The target is a DUF1617 family protein from Bacillaceae, possibly a single domain of it: MKIAIENGKLVGCISVLEKLQIKGLKSIHRTRLANILIENLKRVSKEEEQLKKDHSKKDEKGEAIVIDGKYDVEDMDALKEDMDKFLKETVVIEGGDSPVFLKSVKQSLEESEVEWVGKESYDYAYLYEAFENSENPKEENK

The starting binder is a nanobody: QVQLQESGGGLVQAGGSLRLSCAASGNTSGFNYLGWYRQAPGKEREFVAAILRGGTKLYADSVKGRFTISRDNAKNTVYLQMNSLKPEDTAVYYCASFRRKYWGQGTQVTVSS

Here is the predicted structure of the unmutated complex.
Amino acid sequence: MKIAIENGKLVGCISVLEKLQIKGLKSIHRTRLANILIENLKRVSKEEEQLKKDHSKKDEKGEAIVIDGKYDVEDMDALKEDMDKFLKETVVIEGGDSPVFLKSVKQSLEESEVEWVGKESYDYAYLYEAFENSENPKEENK
Amino acid sequence: QVQLQESGGGLVQAGGSLRLSCAASGNTSGFNYLGWYRQAPGKEREFVAAILRGGTKLYADSVKGRFTISRDNAKNTVYLQMNSLKPEDTAVYYCASFRRKYWGQGTQVTVSS
Repeated sequence: MKIAIENGKLVGCISVLEKLQIKGLKSIHRTRLANILIENLKRVSKEEEQLKKDHSKKDEKGEAIVIDGKYDVEDMDALKEDMDKFLKETVVIEGGDSPVFLKSVKQSLEESEVEWVGKESYDYAYLYEAFENSENPKEENK
Repeated sequence: QVQLQESGGGLVQAGGSLRLSCAASGNTSGFNYLGWYRQAPGKEREFVAAILRGGTKLYADSVKGRFTISRDNAKNTVYLQMNSLKPEDTAVYYCASFRRKYWGQGTQVTVSS
């Protein structure tokens, strides 16, 4: 089982996982996935930073200029275009030799007694669809 | 092939109730997730509520506490109980399957003041 999560959706997916009201081995499996996503979020945050630096004006030493704690971005539309593409890139999570933990997390999502509301509903649906896409690959309607 | 059949729409006074049904038939592999969406005139289609086969329920902020979603897995049917209806709830209500690949034809709900 492999699931793919967009860089821009990592925070929402982590939030949904953390809100699952589960115990024991199910909680260990949930925490394992959450930790994998958190490590990817750390990488994504560093790459976001680099993308901002690359789009910023440079000083005499070639370093990105910072004004009031923010990068002095040369072309905001160009940065936005790159950032939108970057945030739509995906991270692939594999169960490796033990696919049991991903199946366990999917089951915990399906059986959750939490009533998801508003933004949480969209975050939940996104994460659940990532599992469904892995087990039931999208069929073309043509 | 999947077919979704909605029923239960109609005209009701504000404060009233309606119960919508969505019966699903055909290839059921994608029916773990069934949901309701609505579209008011001149507005984009918006999420209302969804339910998974395992019982997990999802709601939009605007309907929480007034609408209750439920399902009968033996019949592959999802129900939307709509209470305390408001004129703002007036819309065509659509049932949709997983990934919103399949849609029903829609059922009109009209709430008069």

The site spans target helices and loops from L109 to K138. The nanobody's CDR2 lies along the target's W116–G118 loop and nearby Y124 and Y128, while CDR3 reaches the stretch from E129 to K138. Numbering runs sequentially along each chain, not by an antibody scheme. All structures and binding effects here come from computation, and none is measured in a lab. Each round edits the best design so far, called the template.

What happens with T56V+F98K? In CDR2, T56 hydrogen bonds to the backbone of target L109, E110 and S112 and rests on Y124. In CDR3, F98 lies against target E129 and E132. The pair is predicted to impair binding. V56 touches E110 and Y124 but lacks a hydroxyl for hydrogen bonding, and K98 finds no steady partner. Neither edit can be blamed individually.

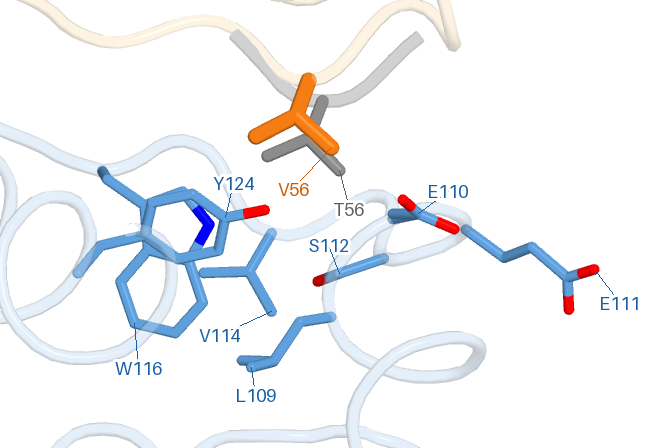
T56V near target L109, E110, S112 and Y124, with the old side chain gray, the new one orange and target residues blue. Each close-up shows one of several predicted models, with close polar atoms joined by dashes; only those that persist from model to model count as bonds in the text.

How does N32E+Y59Q fare? CDR1's N32 grazes target E110, Y128 and E132, while CDR2's Y59 hydrogen bonds through its backbone to W116, G118 and S121. Computed binding drops sharply, and no reliable pose emerges. A new negative charge near the target's glutamates could be responsible, as could losing the tyrosine ring.

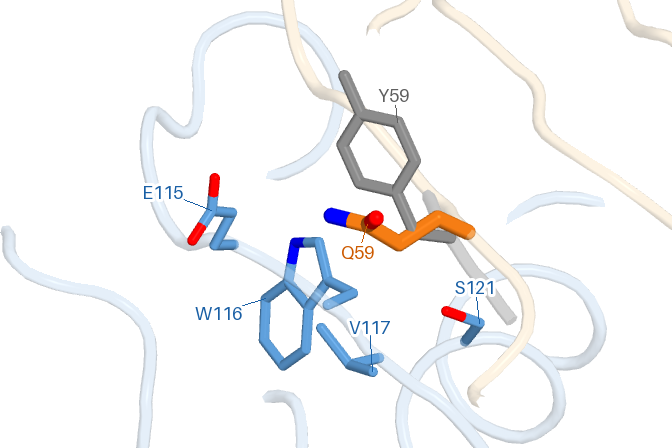
Y59Q beside target W116, V117 and S121.

What about R99Y? This CDR3 arginine hydrogen bonds to target N133 and the backbone of N136, and leans on K138. The edit is expected to hurt badly, leaving the binder's placement uncertain. Tyrosine probably cannot reproduce arginine's flexible reach and spread of hydrogen bond donors.

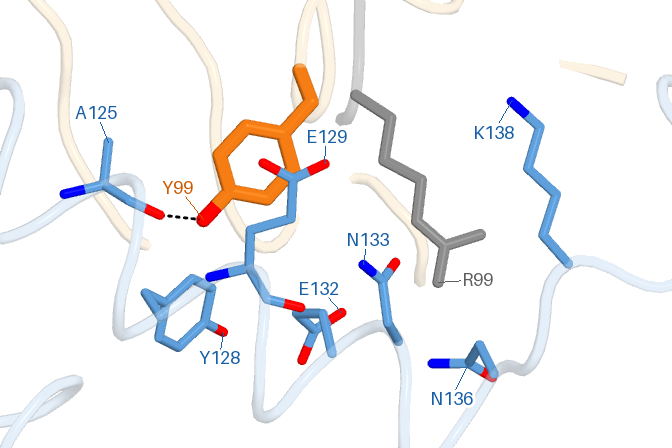
R99Y among target E129, N133, N136 and K138.

What does Y59H do? The binder's Y59 uses its backbone to pair with the target's W116–G118 loop. The histidine variant is predicted to bind far more weakly, without a dependable pose. Any of these side chains leaves the backbone atoms available, so the contacts don't explain the loss. Tyrosine may help hold the strand in shape.

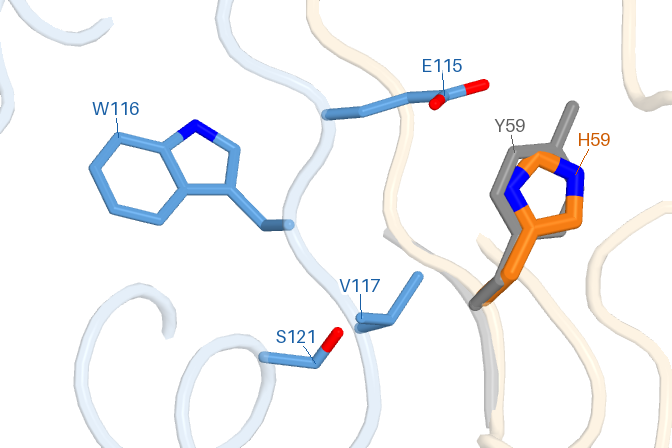
Y59H beside target W116, V117 and S121.

Does K101R make a difference? CDR3's K101 only brushes target E139 and E140. Computed binding is essentially unchanged, and the template stays. Arginine keeps the positive charge but makes no lasting contact, suggesting a peripheral position.

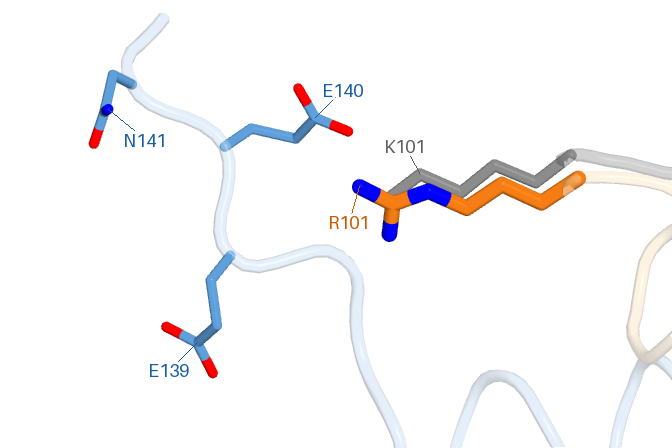
K101R near target E139 and E140.

How about K57Y? In CDR2, K57 forms a backbone-to-backbone hydrogen bond with target W116. The change is computed to be strongly unfavorable, and the complex has no well-defined pose. That bond alone doesn't account for it, but lysine's charge may suit the target's neighboring E115.

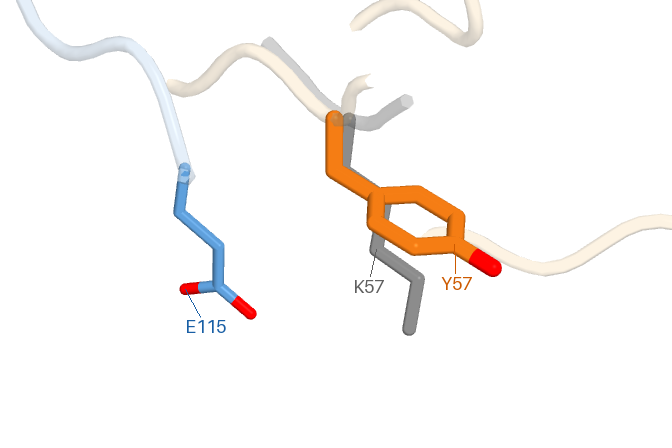
K57Y near target E115, with the variant overlaid on the earlier design's pose.

What comes of T56F+R100Y? The binder's T56 sits between the target's backbone around E110 and the ring of Y124, while CDR3's R100 scarcely reaches E129. Predicted binding falls steeply, with no trustworthy pose. Phenylalanine may be too large for threonine's niche, though the effect of R100Y cannot be separated out.

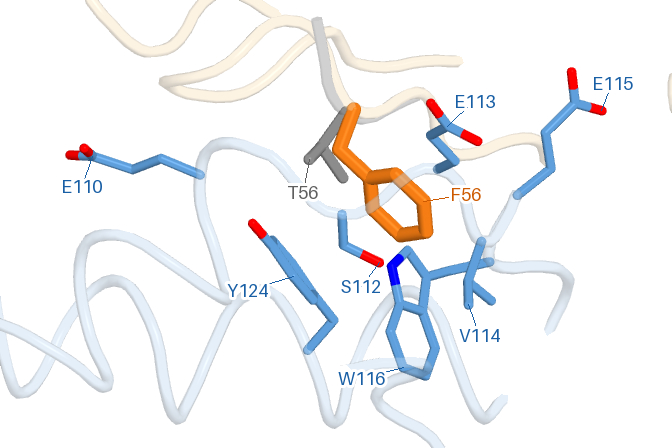
T56F near target E110, W116 and Y124, with the variant overlaid on the earlier design's pose.

Where does R99T+K101R lead? The binder's R99 engages target N133, N136 and K138, and K101 skims E139 and E140. Together the edits are expected to hurt greatly, and the pose becomes unreliable. Since K101R alone is neutral, the likelier cause is the short threonine failing to span arginine's reach.

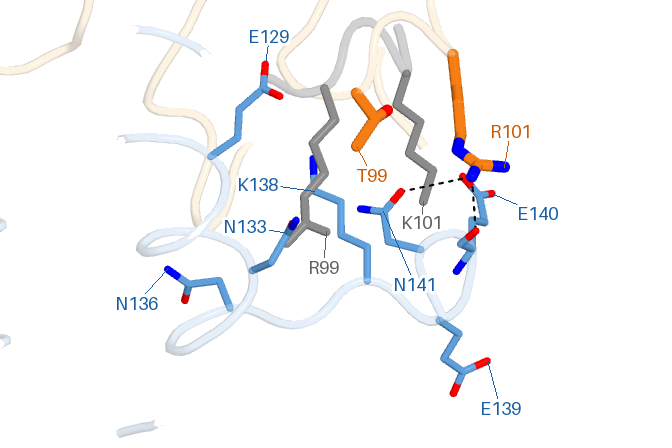
R99T+K101R near target N133, N136, K138, E139 and E140.

And R99N? This again replaces the binder's link to target N133, N136 and K138. The variant is predicted to bind more weakly. Asparagine can donate hydrogen bonds, yet it holds no steady contact here. With tyrosine and threonine also faring poorly, the position appears to need arginine's length, its charge or both.

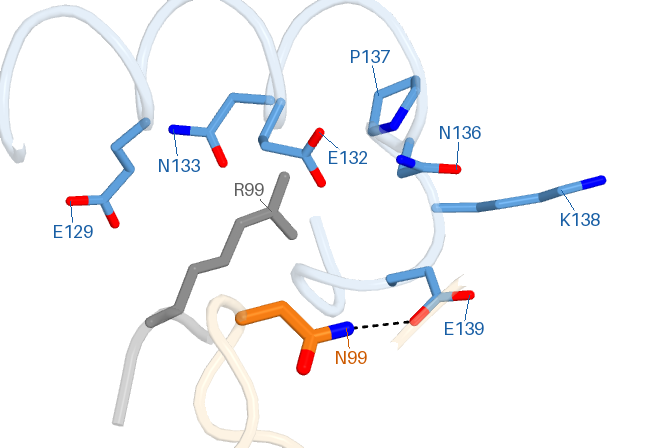
R99N near target N133, N136 and K138.

What is the effect of Y33M? In CDR1, Y33 makes only glancing contact with target Y128. The edit is predicted to improve binding and enters the template. M33 settles against Y128, while binder F47 gains contact with target S121 and binder K57 with E115. A flexible, nonpolar methionine probably fits beside the target's ring more easily than a rigid tyrosine.

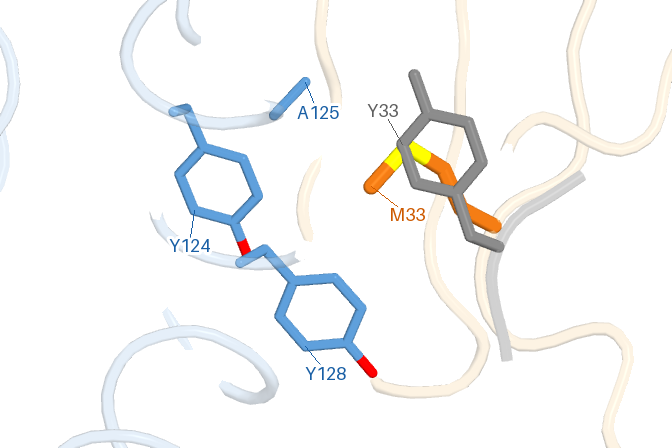
Y33M beside target Y124, A125 and Y128.

How does the template respond to L58M? CDR2's L58 nestles against target W116, S121 and Y124. Computed binding goes down, so leucine stays. Methionine touches the same residues. Elsewhere, binder R100 gains a salt bridge to target E139 and binder D61 loses contact with G118. These mixed shifts offer no clear explanation.

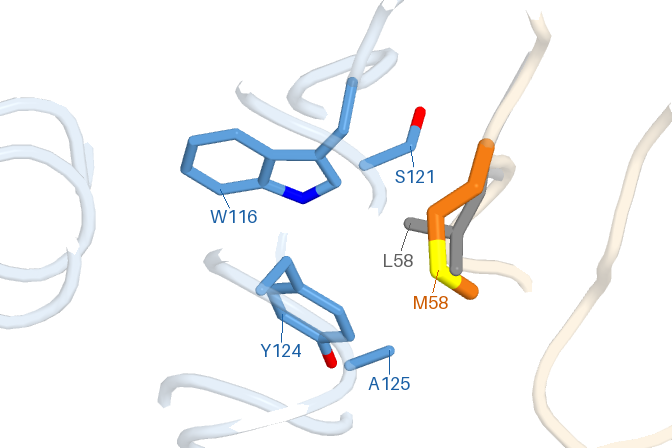
L58M among target W116, S121 and Y124.

What if the edit is L58R? The binder's leucine fills the largely aromatic space by target W116, S121 and Y124. Arginine is computed to be highly unfavorable, and no convincing pose is found. Burying a long, charged side chain between those rings is probably costly.

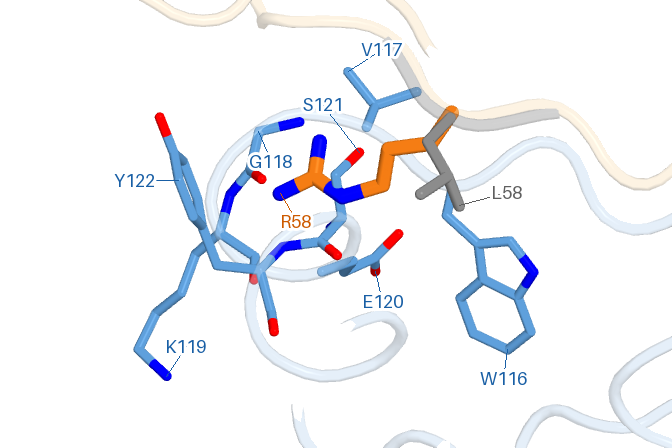
L58R near target W116, S121 and Y122, with the variant overlaid on the earlier design's pose.

What does G54K+F98K bring? CDR2's G54 hardly touches target E110, and in this template F98 only grazes E129. The variant is predicted to bind more tightly, and both edits are carried forward. K54 lies along E110 and forms a salt bridge with it, while K98 has no stable contact. The new charge pairing is a plausible reason, although G54K is not tested alone.

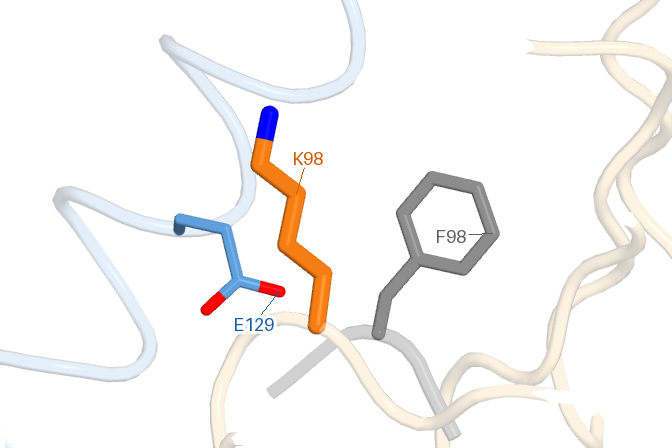
F98K near target E129.

How does T56V+R100N turn out? The binder's T56 now hydrogen bonds to the backbone of target E110 and rests on Y124, while R100 has no steady partner. The pair is expected to help and joins the template. V56 packs against E110 and Y124, and N100 stays unengaged. Binder N32 gains packing on target Y128 but loses a hydrogen bond to E132.

T56V and F98K, unfavorable together in the first round, are now both in the template. Threonine has fewer hydrogen bonds to give up in this setting, which may make a similarly sized valine acceptable, but R100N could also drive the gain.

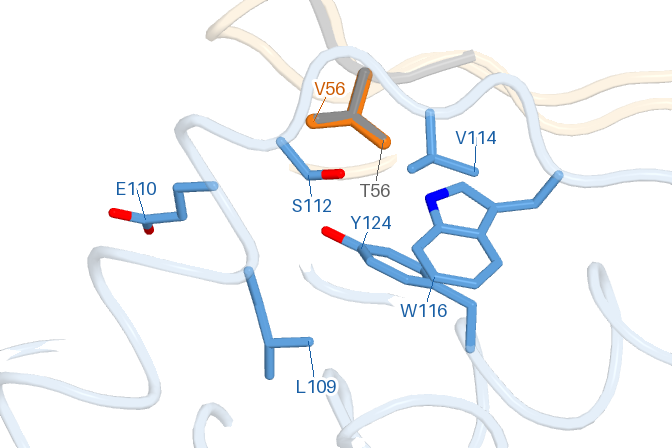
T56V near target E110, W116 and Y124.

What does L58M do in this setting? The binder's L58 still sits against target W116, S121 and Y124. This time computed binding holds about level, and leucine is kept. Methionine retains those contacts and also reaches A125. Across both attempts, it appears to fit the space without offering an advantage.

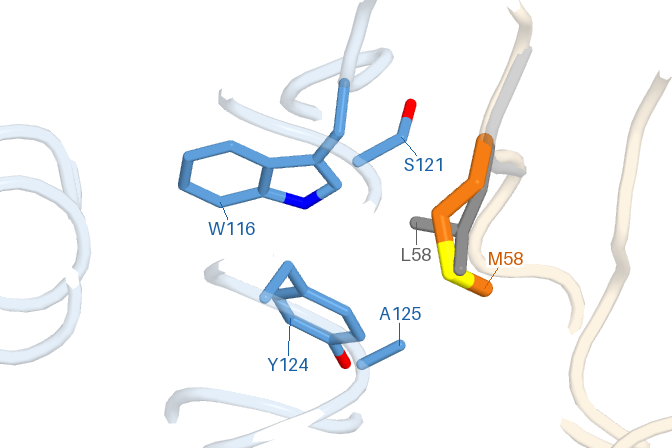
L58M among target W116, S121, Y124 and A125.

The best design overall carries Y33M+G54K+T56V+F98K+R100N. It has a confidently modeled interface and is predicted to bind far more tightly than the start: QVQLQESGGGLVQAGGSLRLSCAASGNTSGFNMLGWYRQAPGKEREFVAAILRKGVKLYADSVKGRFTISRDNAKNTVYLQMNSLKPEDTAVYYCASKRNKYWGQGTQVTVSS

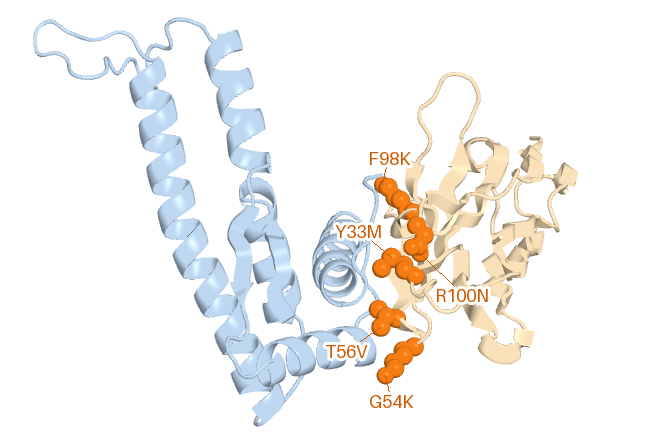
The final complex, with the target pale blue, the binder pale orange and side chains that differ from the start as orange spheres.

The predictions favor a binder that pairs its backbone with the target's W116–G118 loop and covers the adjacent aromatic surface with nonpolar side chains. K57 and Y59 provide the pairing, and their side chains seem to matter too. L58 fits between target W116 and Y124, M33 covers A125 and Y128, and L52 and a compact V56 meet Y124. Binder N32 hydrogen bonds to Y128, and framework F47 rests on S121 and Y122.

Around that core, the models favor long, positive side chains that reach the target's glutamates. Binder K54 pairs with E110 and framework K64 with E115. R99 forms a salt bridge with E129 and hydrogen bonds along the E132–K138 stretch, whereas binder positions 98, 100 and 101 hold no steady contacts.

The predictions argue against replacing the binder's R99 or Y59, putting tyrosine at 57 or burying a charge at 58. A bulky ring at 56 and an acid at 32 also look risky, though each is seen only alongside another edit.